Designing a nanobody against a bacterial AsnC family regulator

An arginine projects from a loop of the target, a bacterial transcriptional regulator of the AsnC family, and meets a pair of aspartates on the starting nanobody. All structures and binding effects here are calculated, and it would take experiments to confirm them.

Target sequence: MAQWTFLTNHAHVLMCVAENPNVRLRDVALQVGITERAAQRIVTELEEAGYLEREREGRRNSYRLHTAMPLRHPLDINHRVGELLAIFARPSEGTVAASTDE

Starting nanobody: EVQLVESGGGTVQPGGSLRLSCEVSGTISNIDGMGWDRQAPGKQRELVATILSNGRIYYADSVKGRFAISRDKDKNTVYLEMNNLKPEDTAVYYCDVTRDLGGGGRFSISWGQGTQVTVSS

Predicted complex (target, then binder):
């Protein structure tokens, strides 16, 4: 029996990467509940669209997110990826400052 | 801890041009993106343009082809060149900076105090 969820797997992949920038694709796939091939495809789509960069040095992969990029749906377009991810960030003493300047 | 100071706003006739500037100071080593939002009275804030630290640029559809964002890395200054201005571009324009605070999805976004742009005949 299939159940729907509020977020797409692109968002879930972003959440995994945000939590651990050195996460292995195998672990992303396990956490999201998709195949490694699907996880690879999503990472590639995110990279091509400018939402992350893959940095490789020897045997190590790391990801850099671009939280300044806008969300994509017209209903969401005036908000940034960082705002979406902040919903799920664990409290670490006021690390999100999405309000007025000072 | 960043400070943002906008300048360059004013009143112009339709079809005119303005160039906005934003000087950024303070803790700037972790900037992911810089850009411009705008808000007209009674409307939602609109993301206008963003330039990422890797040089990638985003524009809202409403300004593509008329506005150009750029960054002077030596001065930590972001610019918005606005051409062929229309009455619907009338708004307070805010400079913004997004900083990457590390893992866990942490980030910060800061806005300046804004500069008024008015397009009227």

Residues are numbered sequentially along each chain, without an antibody numbering scheme. The arginine is target R80, which forms salt bridges with binder D37 and D96. The nanobody's CDR1 and CDR2 lie along the target loop from H66 to P70, while CDR3 reaches the helix bearing target G82 and E83. Each design is made from, and compared with, the best so far, called the working design.

Q: What does S108Y in CDR3 do?

A: Predicted affinity decreases. Binder S108 only grazes target A97, and with tyrosine there the complex cannot be placed reliably. The ring may be too bulky, but that slight original contact explains little.

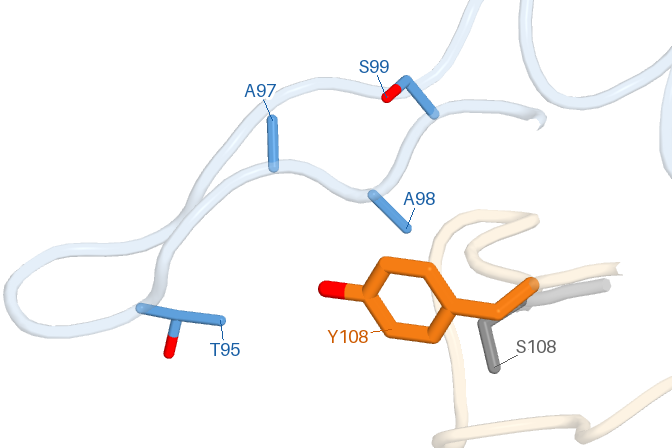
S108Y near target T95, A97, A98 and S99, with the old side chain gray, the new one orange and target residues blue. The close-ups each come from a single predicted structure, whose polar contacts are dashed; the text counts only contacts that most of the models share.

Q: How does the CDR3 pair D96Q and L101T fare?

A: The prediction is about level, so the working design stays. Binder Q96 replaces the salt bridge to target R80 with a hydrogen bond and packing, suggesting that a neutral polar partner can serve. Position 101 makes no lasting contact either way, and binder R106 gains a hydrogen bond to the backbone of target R90.

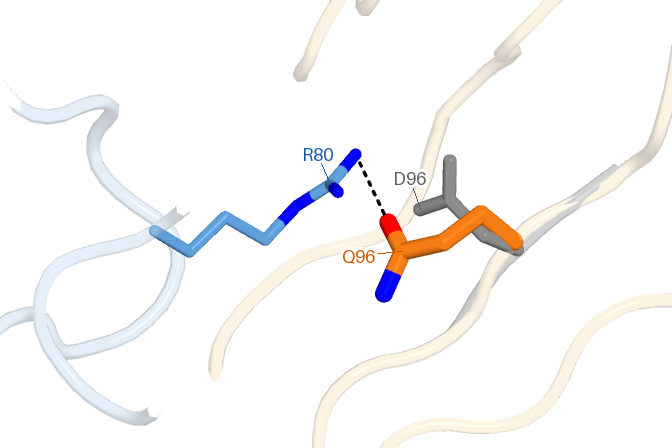
D96Q with target R80.

Q: What follows from T98E in CDR3?

A: The calculation disfavors it. Binder T98 rests against target A68, whereas the glutamate design has no dependable pose. A longer, charged side chain probably fits poorly against that small nonpolar residue.

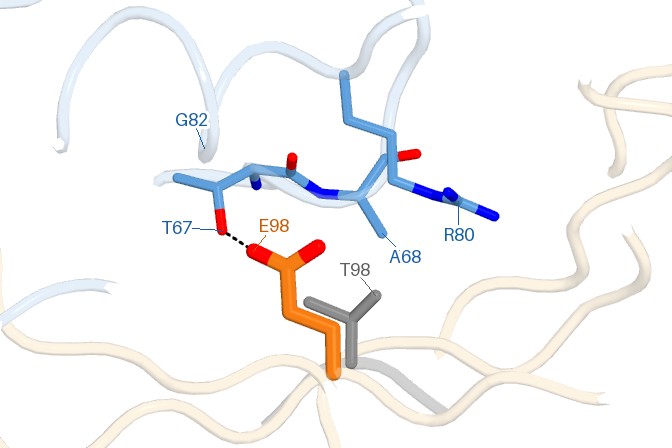
T98E among target T67, A68, R80 and G82.

Q: And F107L, also in CDR3?

A: It comes out behind in the prediction. Binder F107 lies against target G82, E83 and V96, and with leucine the binding arrangement becomes uncertain. Leucine's branched shape may suit this surface less well, so hydrophobicity alone seems insufficient.

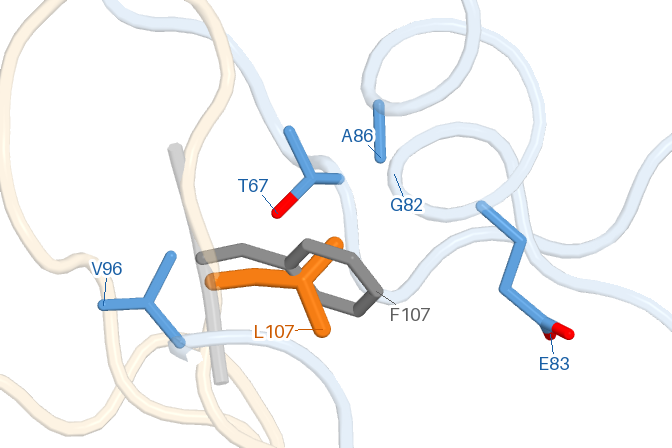
F107L near target T67, G82, E83, A86 and V96.

Q: What happens with Y58F in CDR2 and L101F in CDR3?

A: Predicted affinity is essentially unchanged, and neither swap is kept. Binder position 58 covers target P70 with either ring, so the hydroxyl appears dispensable, and position 101 still finds no steady partner. New contacts elsewhere, including binder T50 against target A68, bring no net gain.

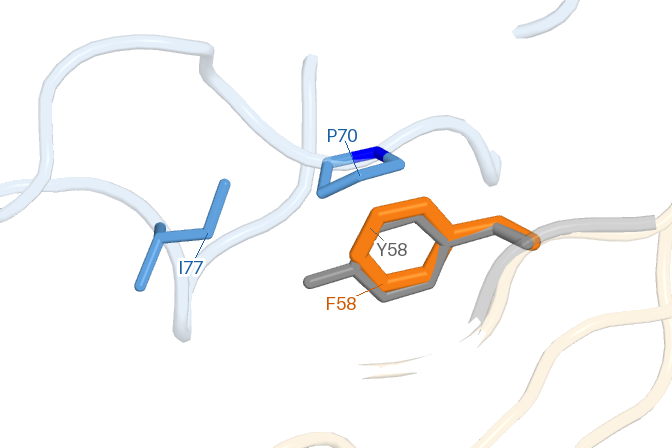
Y58F with target P70 and I77.

Q: How do L52E in CDR2 and G104N in CDR3 compare with the working design?

A: The pair is disfavored by the calculation and yields no trustworthy pose. Binder L52 sits against target H66 and M69, where a charge could be costly to bury. Binder G104 makes a backbone-to-backbone hydrogen bond with target A18, which may depend on glycine's flexibility. Either swap could be responsible.

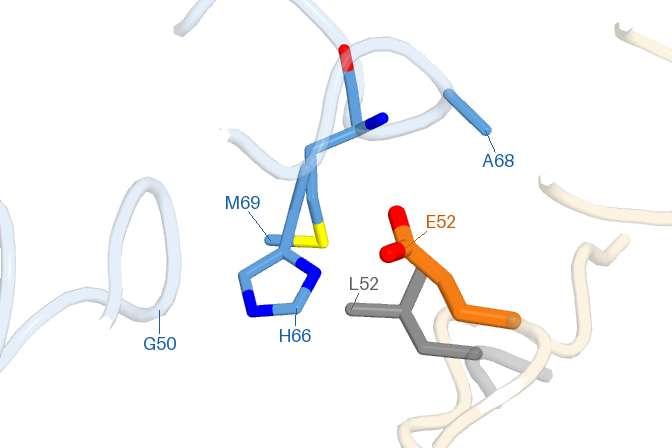
L52E near target G50, H66, A68 and M69.

Q: What is the effect of R106M in CDR3?

A: The calculation finds little difference, and arginine stays. Binder R106 brushes target S92 and T95, and methionine brushes S92 and V96. In this design the charge seems to contribute little.

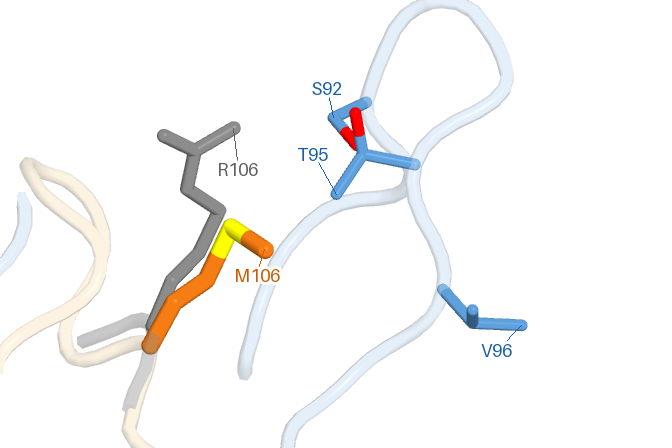
R106M near target S92, T95 and V96.

Q: Where do the CDR3 swaps G104T and F107E lead?

A: Predicted affinity decreases, and the model cannot settle on a pose. Threonine may constrain the backbone that bonds to target A18, while glutamate replaces the ring lying on target G82 and could be repelled by target E83. Their effects cannot be separated.

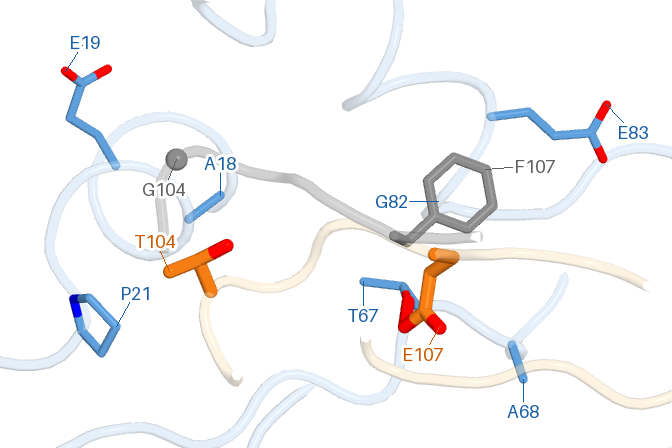
G104T and F107E with target A18, E19, G82, E83 and nearby residues.

Q: What about D32N in CDR1 with L52V in CDR2?

A: This design comes out ahead in the prediction and becomes the working design. Binder D32 hydrogen-bonds to target H66 and the backbone of T67 and A68. N32 gives up the H66 bond but keeps those backbone bonds, adds bonds to the L65 backbone and the T67 side chain, and packs against H66 and T67. An amide both donates and accepts hydrogen bonds, which plausibly suits an exposed loop backbone. The smaller binder V52 still touches target H66 and M69, and binder T50 and N54 gain packing on target A68 and H66, respectively. The credit belongs to the pair.

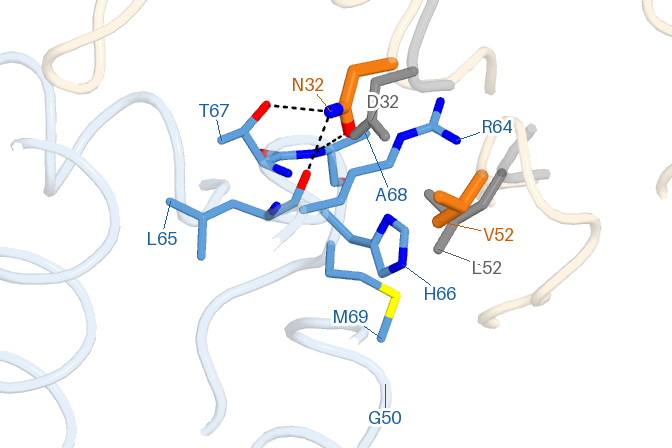
D32N and L52V along target R64 through M69.

Q: How does R56Q in CDR2 fare?

A: Predicted affinity increases, and the swap is carried forward. In the working design, binder R56 simply leans on target G50. Glutamine keeps that contact and adds a hydrogen bond to the G50 backbone, so the shorter, neutral side chain seems better matched to this spot.

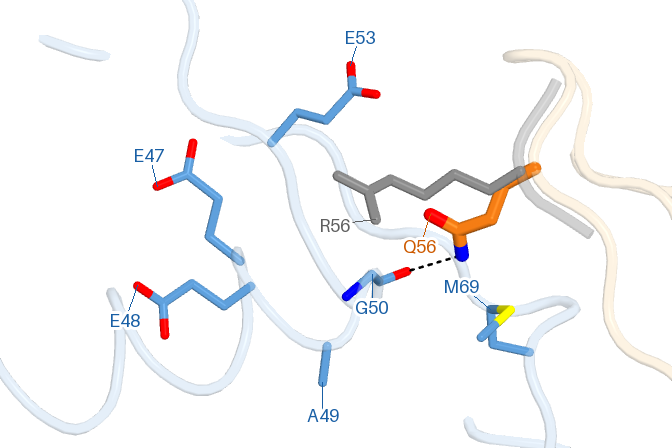
R56Q near target E48, A49, G50, E53 and M69.

Q: What comes of N32Y in CDR1 with D100L in CDR3?

A: The design falls far behind in the prediction, with no reliable pose. The swaps remove the amide that bonds to target L65, T67 and A68, along with an aspartate that at this stage hydrogen-bonds to T67. Larger, more hydrophobic replacements probably cannot satisfy those polar groups, though each one's share is unknown.

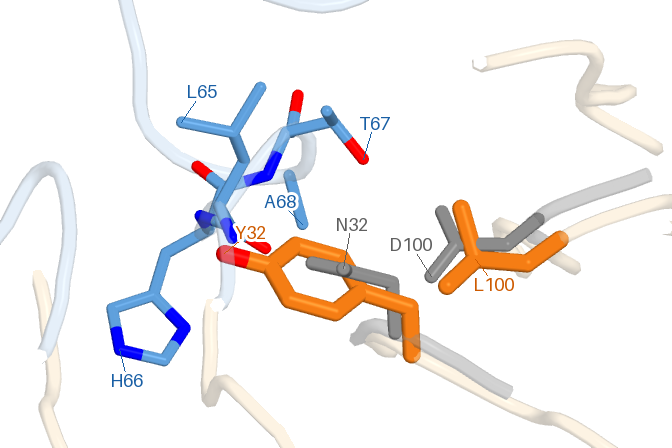
N32Y and D100L, overlaid on the earlier design's pose, with target L65 through A68.

Q: What do Q56R in CDR2 and F107W in CDR3 do together?

A: The calculation disfavors them. Binder R56 touches target A49, G50 and M69 but lacks glutamine's bond to G50. Binder W107 keeps phenylalanine's contacts with target G82 and E83, trades A86 for R80, and bonds to the G82 backbone. Meanwhile binder N32 loses packing and a hydrogen bond at target T67, and binder I109 leaves target E83. These losses may outweigh the gains, but tryptophan cannot be judged separately.

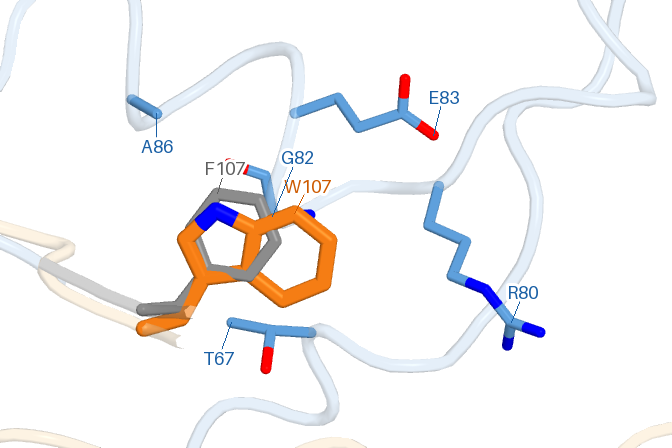
F107W among target T67, R80, G82, E83 and A86.

Q: What is the result of Y58F in CDR2 with T98F in CDR3?

A: Predicted affinity decreases sharply. Binder F58 retains the contacts with target P70 and I77, while F98 spreads beyond target A68 to T67, R80 and G82. Binder N32, however, loses its bonds to the target L65 backbone and T67 side chain, and its packing on H66. Since Y58F was tolerated in an earlier pair, the likelier cause is the ring at 98 crowding the loop that N32 holds.

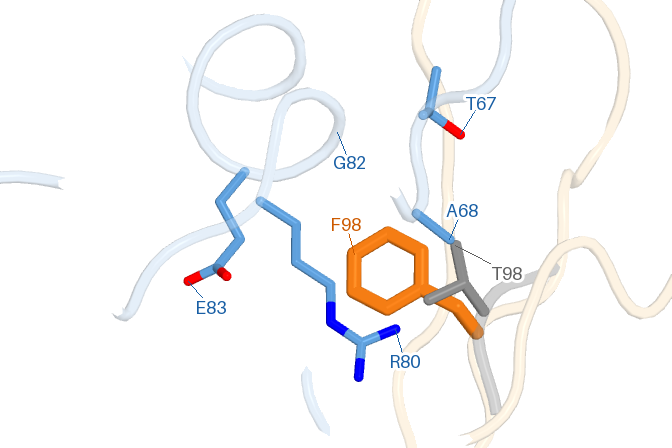
T98F among target T67, A68, R80, G82 and E83.

Q: How do the CDR3 swaps D96S and F107P turn out?

A: They are favored by the calculation, and both enter the working design. Binder S96 hydrogen-bonds to target R80 in place of the salt bridge. Binder P107 touches only G82, where phenylalanine covered target G82, E83 and A86, and binder T50 moves its hydrogen bond from target R80 to the A68 backbone. The contacts do not readily explain the gain. Proline may stiffen CDR3 in a useful shape, but neither swap is tested alone.

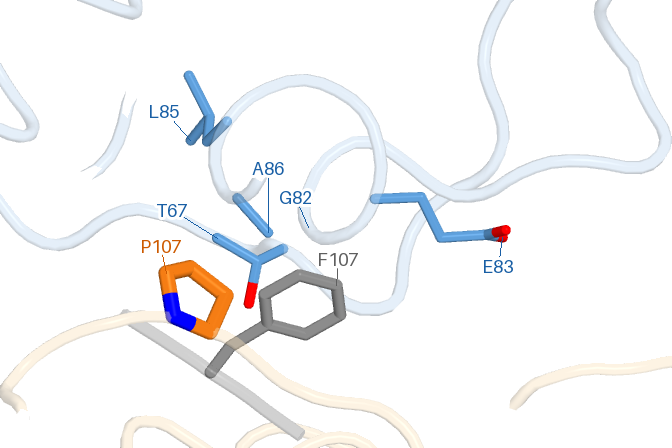
F107P near target T67, G82, E83, L85 and A86.

Q: What does D100V in CDR3 change?

A: Predicted affinity drops steeply. Binder position 100 now only skims target T67, whether as aspartate or valine. Elsewhere, packing is lost between binder N32 and target T67, and between binder I109 and target R80. Direct contact hardly accounts for so large an effect, so aspartate may help shape the loop.

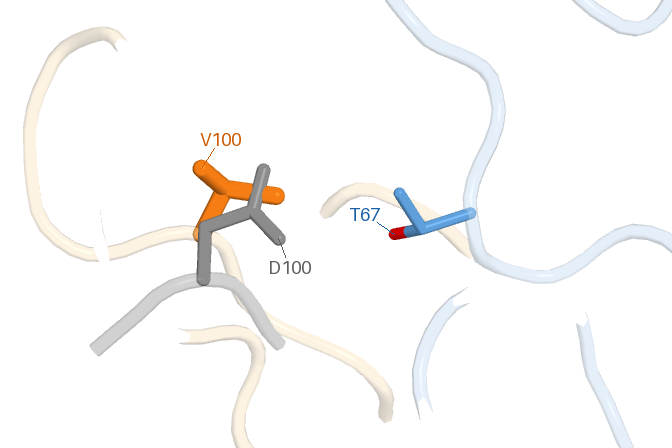
D100V with target T67.

Q: What happens with Q56R on its own?

A: It comes out behind in the prediction. Arginine at binder position 56 packs against target G50 and M69, but bonds to the backbone of A49 instead of G50. Binder R45 gains a bond to the target N78 backbone, yet also sits close to the like charge of target R80. The result agrees with the earlier preference for glutamine.

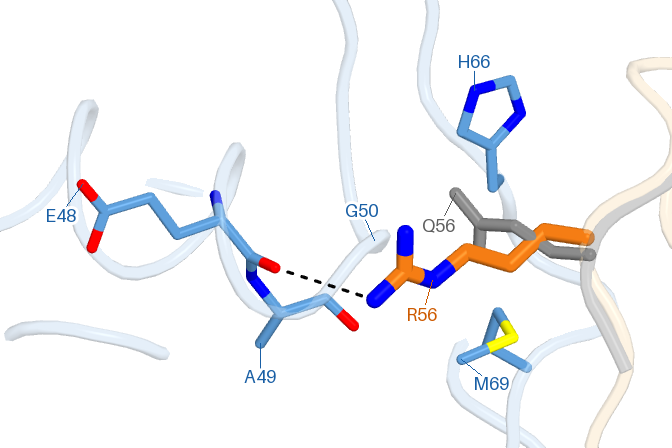
Q56R near target E48, A49, G50, H66 and M69.

Q: How does G33D in CDR1 fare?

A: The calculation strongly disfavors it. Binder G33 scarcely meets target A68, whereas aspartate packs against H66 and A68 and bonds to H66 and the T67 backbone. Its neighbor N32 loses its H66 packing and its bonds to T67, turning to target R64, with which binder D100 also forms a salt bridge. The new side chain seems to displace a better arrangement, so glycine's value may be the room it leaves.

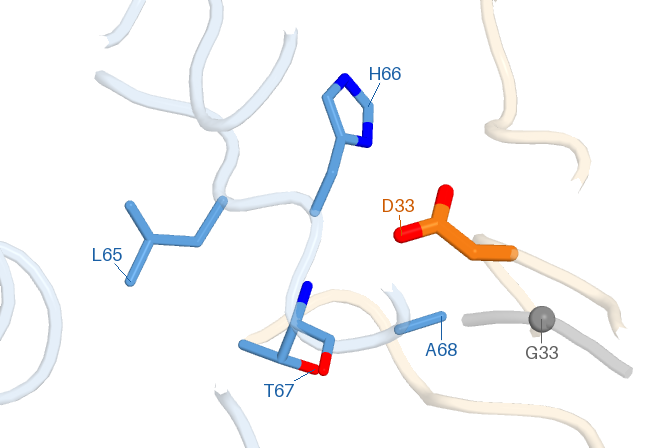
G33D beside target L65, H66, T67 and A68.

Q: What follows from N32I in CDR1 with R106M in CDR3?

A: Predicted affinity decreases greatly, and the pose becomes uncertain. Isoleucine's side chain cannot make asparagine's hydrogen bonds to target L65, T67 and A68. R106M made little difference earlier, which points toward N32I, although binder R106 now rests on target A89 and may matter more than it did.

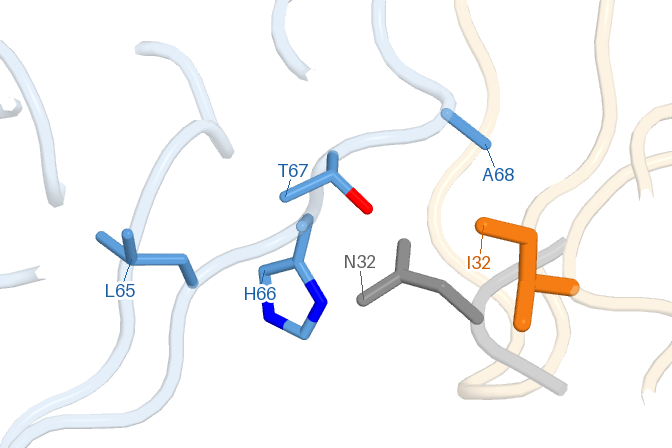
N32I beside target L65, H66, T67 and A68.

The best design overall carries D32N, L52V, R56Q, D96S and F107P. It comes out far ahead of the start in the prediction, and its interface is modelled with confidence.

Final nanobody: EVQLVESGGGTVQPGGSLRLSCEVSGTISNINGMGWDRQAPGKQRELVATIVSNGQIYYADSVKGRFAISRDKDKNTVYLEMNNLKPEDTAVYYCSVTRDLGGGGRPSISWGQGTQVTVSS

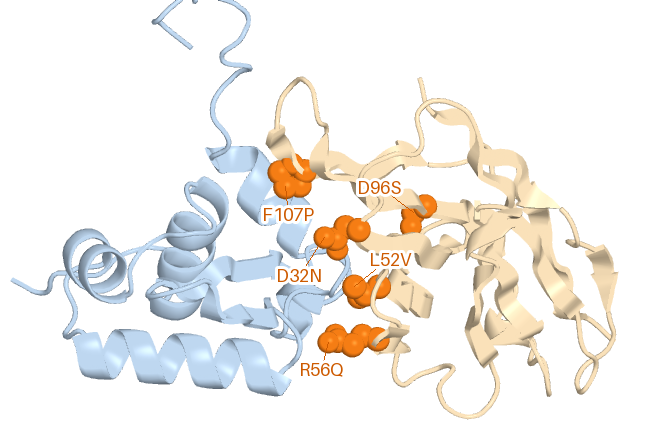
The final complex, with the target pale blue, the binder pale orange and the side chains that differ from the start as orange spheres.

Along the target's L65 to P70 stretch, the predictions favor compact side chains and hydrogen bonds to the backbone. The favored binder has asparagine at 32, glycine beside it at 33, threonines at 50 and 98 by target A68, and aspartate at 100. Valine at 52 meets target H66 and M69, N54 bonds to target E53 and H66, and an aromatic ring at 58 covers target P70 and I77. Glutamine at 56 is preferred to arginine against target G50.

At target R80, the favored design keeps the salt bridge from binder D37, while a neutral hydrogen-bonding residue suffices at 96. Binder L47 and I109 pack against that arginine, and framework residues 45 to 47 engage target N78. Proline at 107, supported only together with serine at 96, sits on target G82.

The predictions argue against a bulky or acidic residue at 98, aspartate at 33, valine at 100, tyrosine at 108 and leucine at 107. On evidence from paired swaps, they also discourage hydrophobic residues at 32, glutamate at 52 or 107, and replacing glycine at 104. Above all, added contacts are disfavored when they come at the cost of binder N32's hold on the target loop.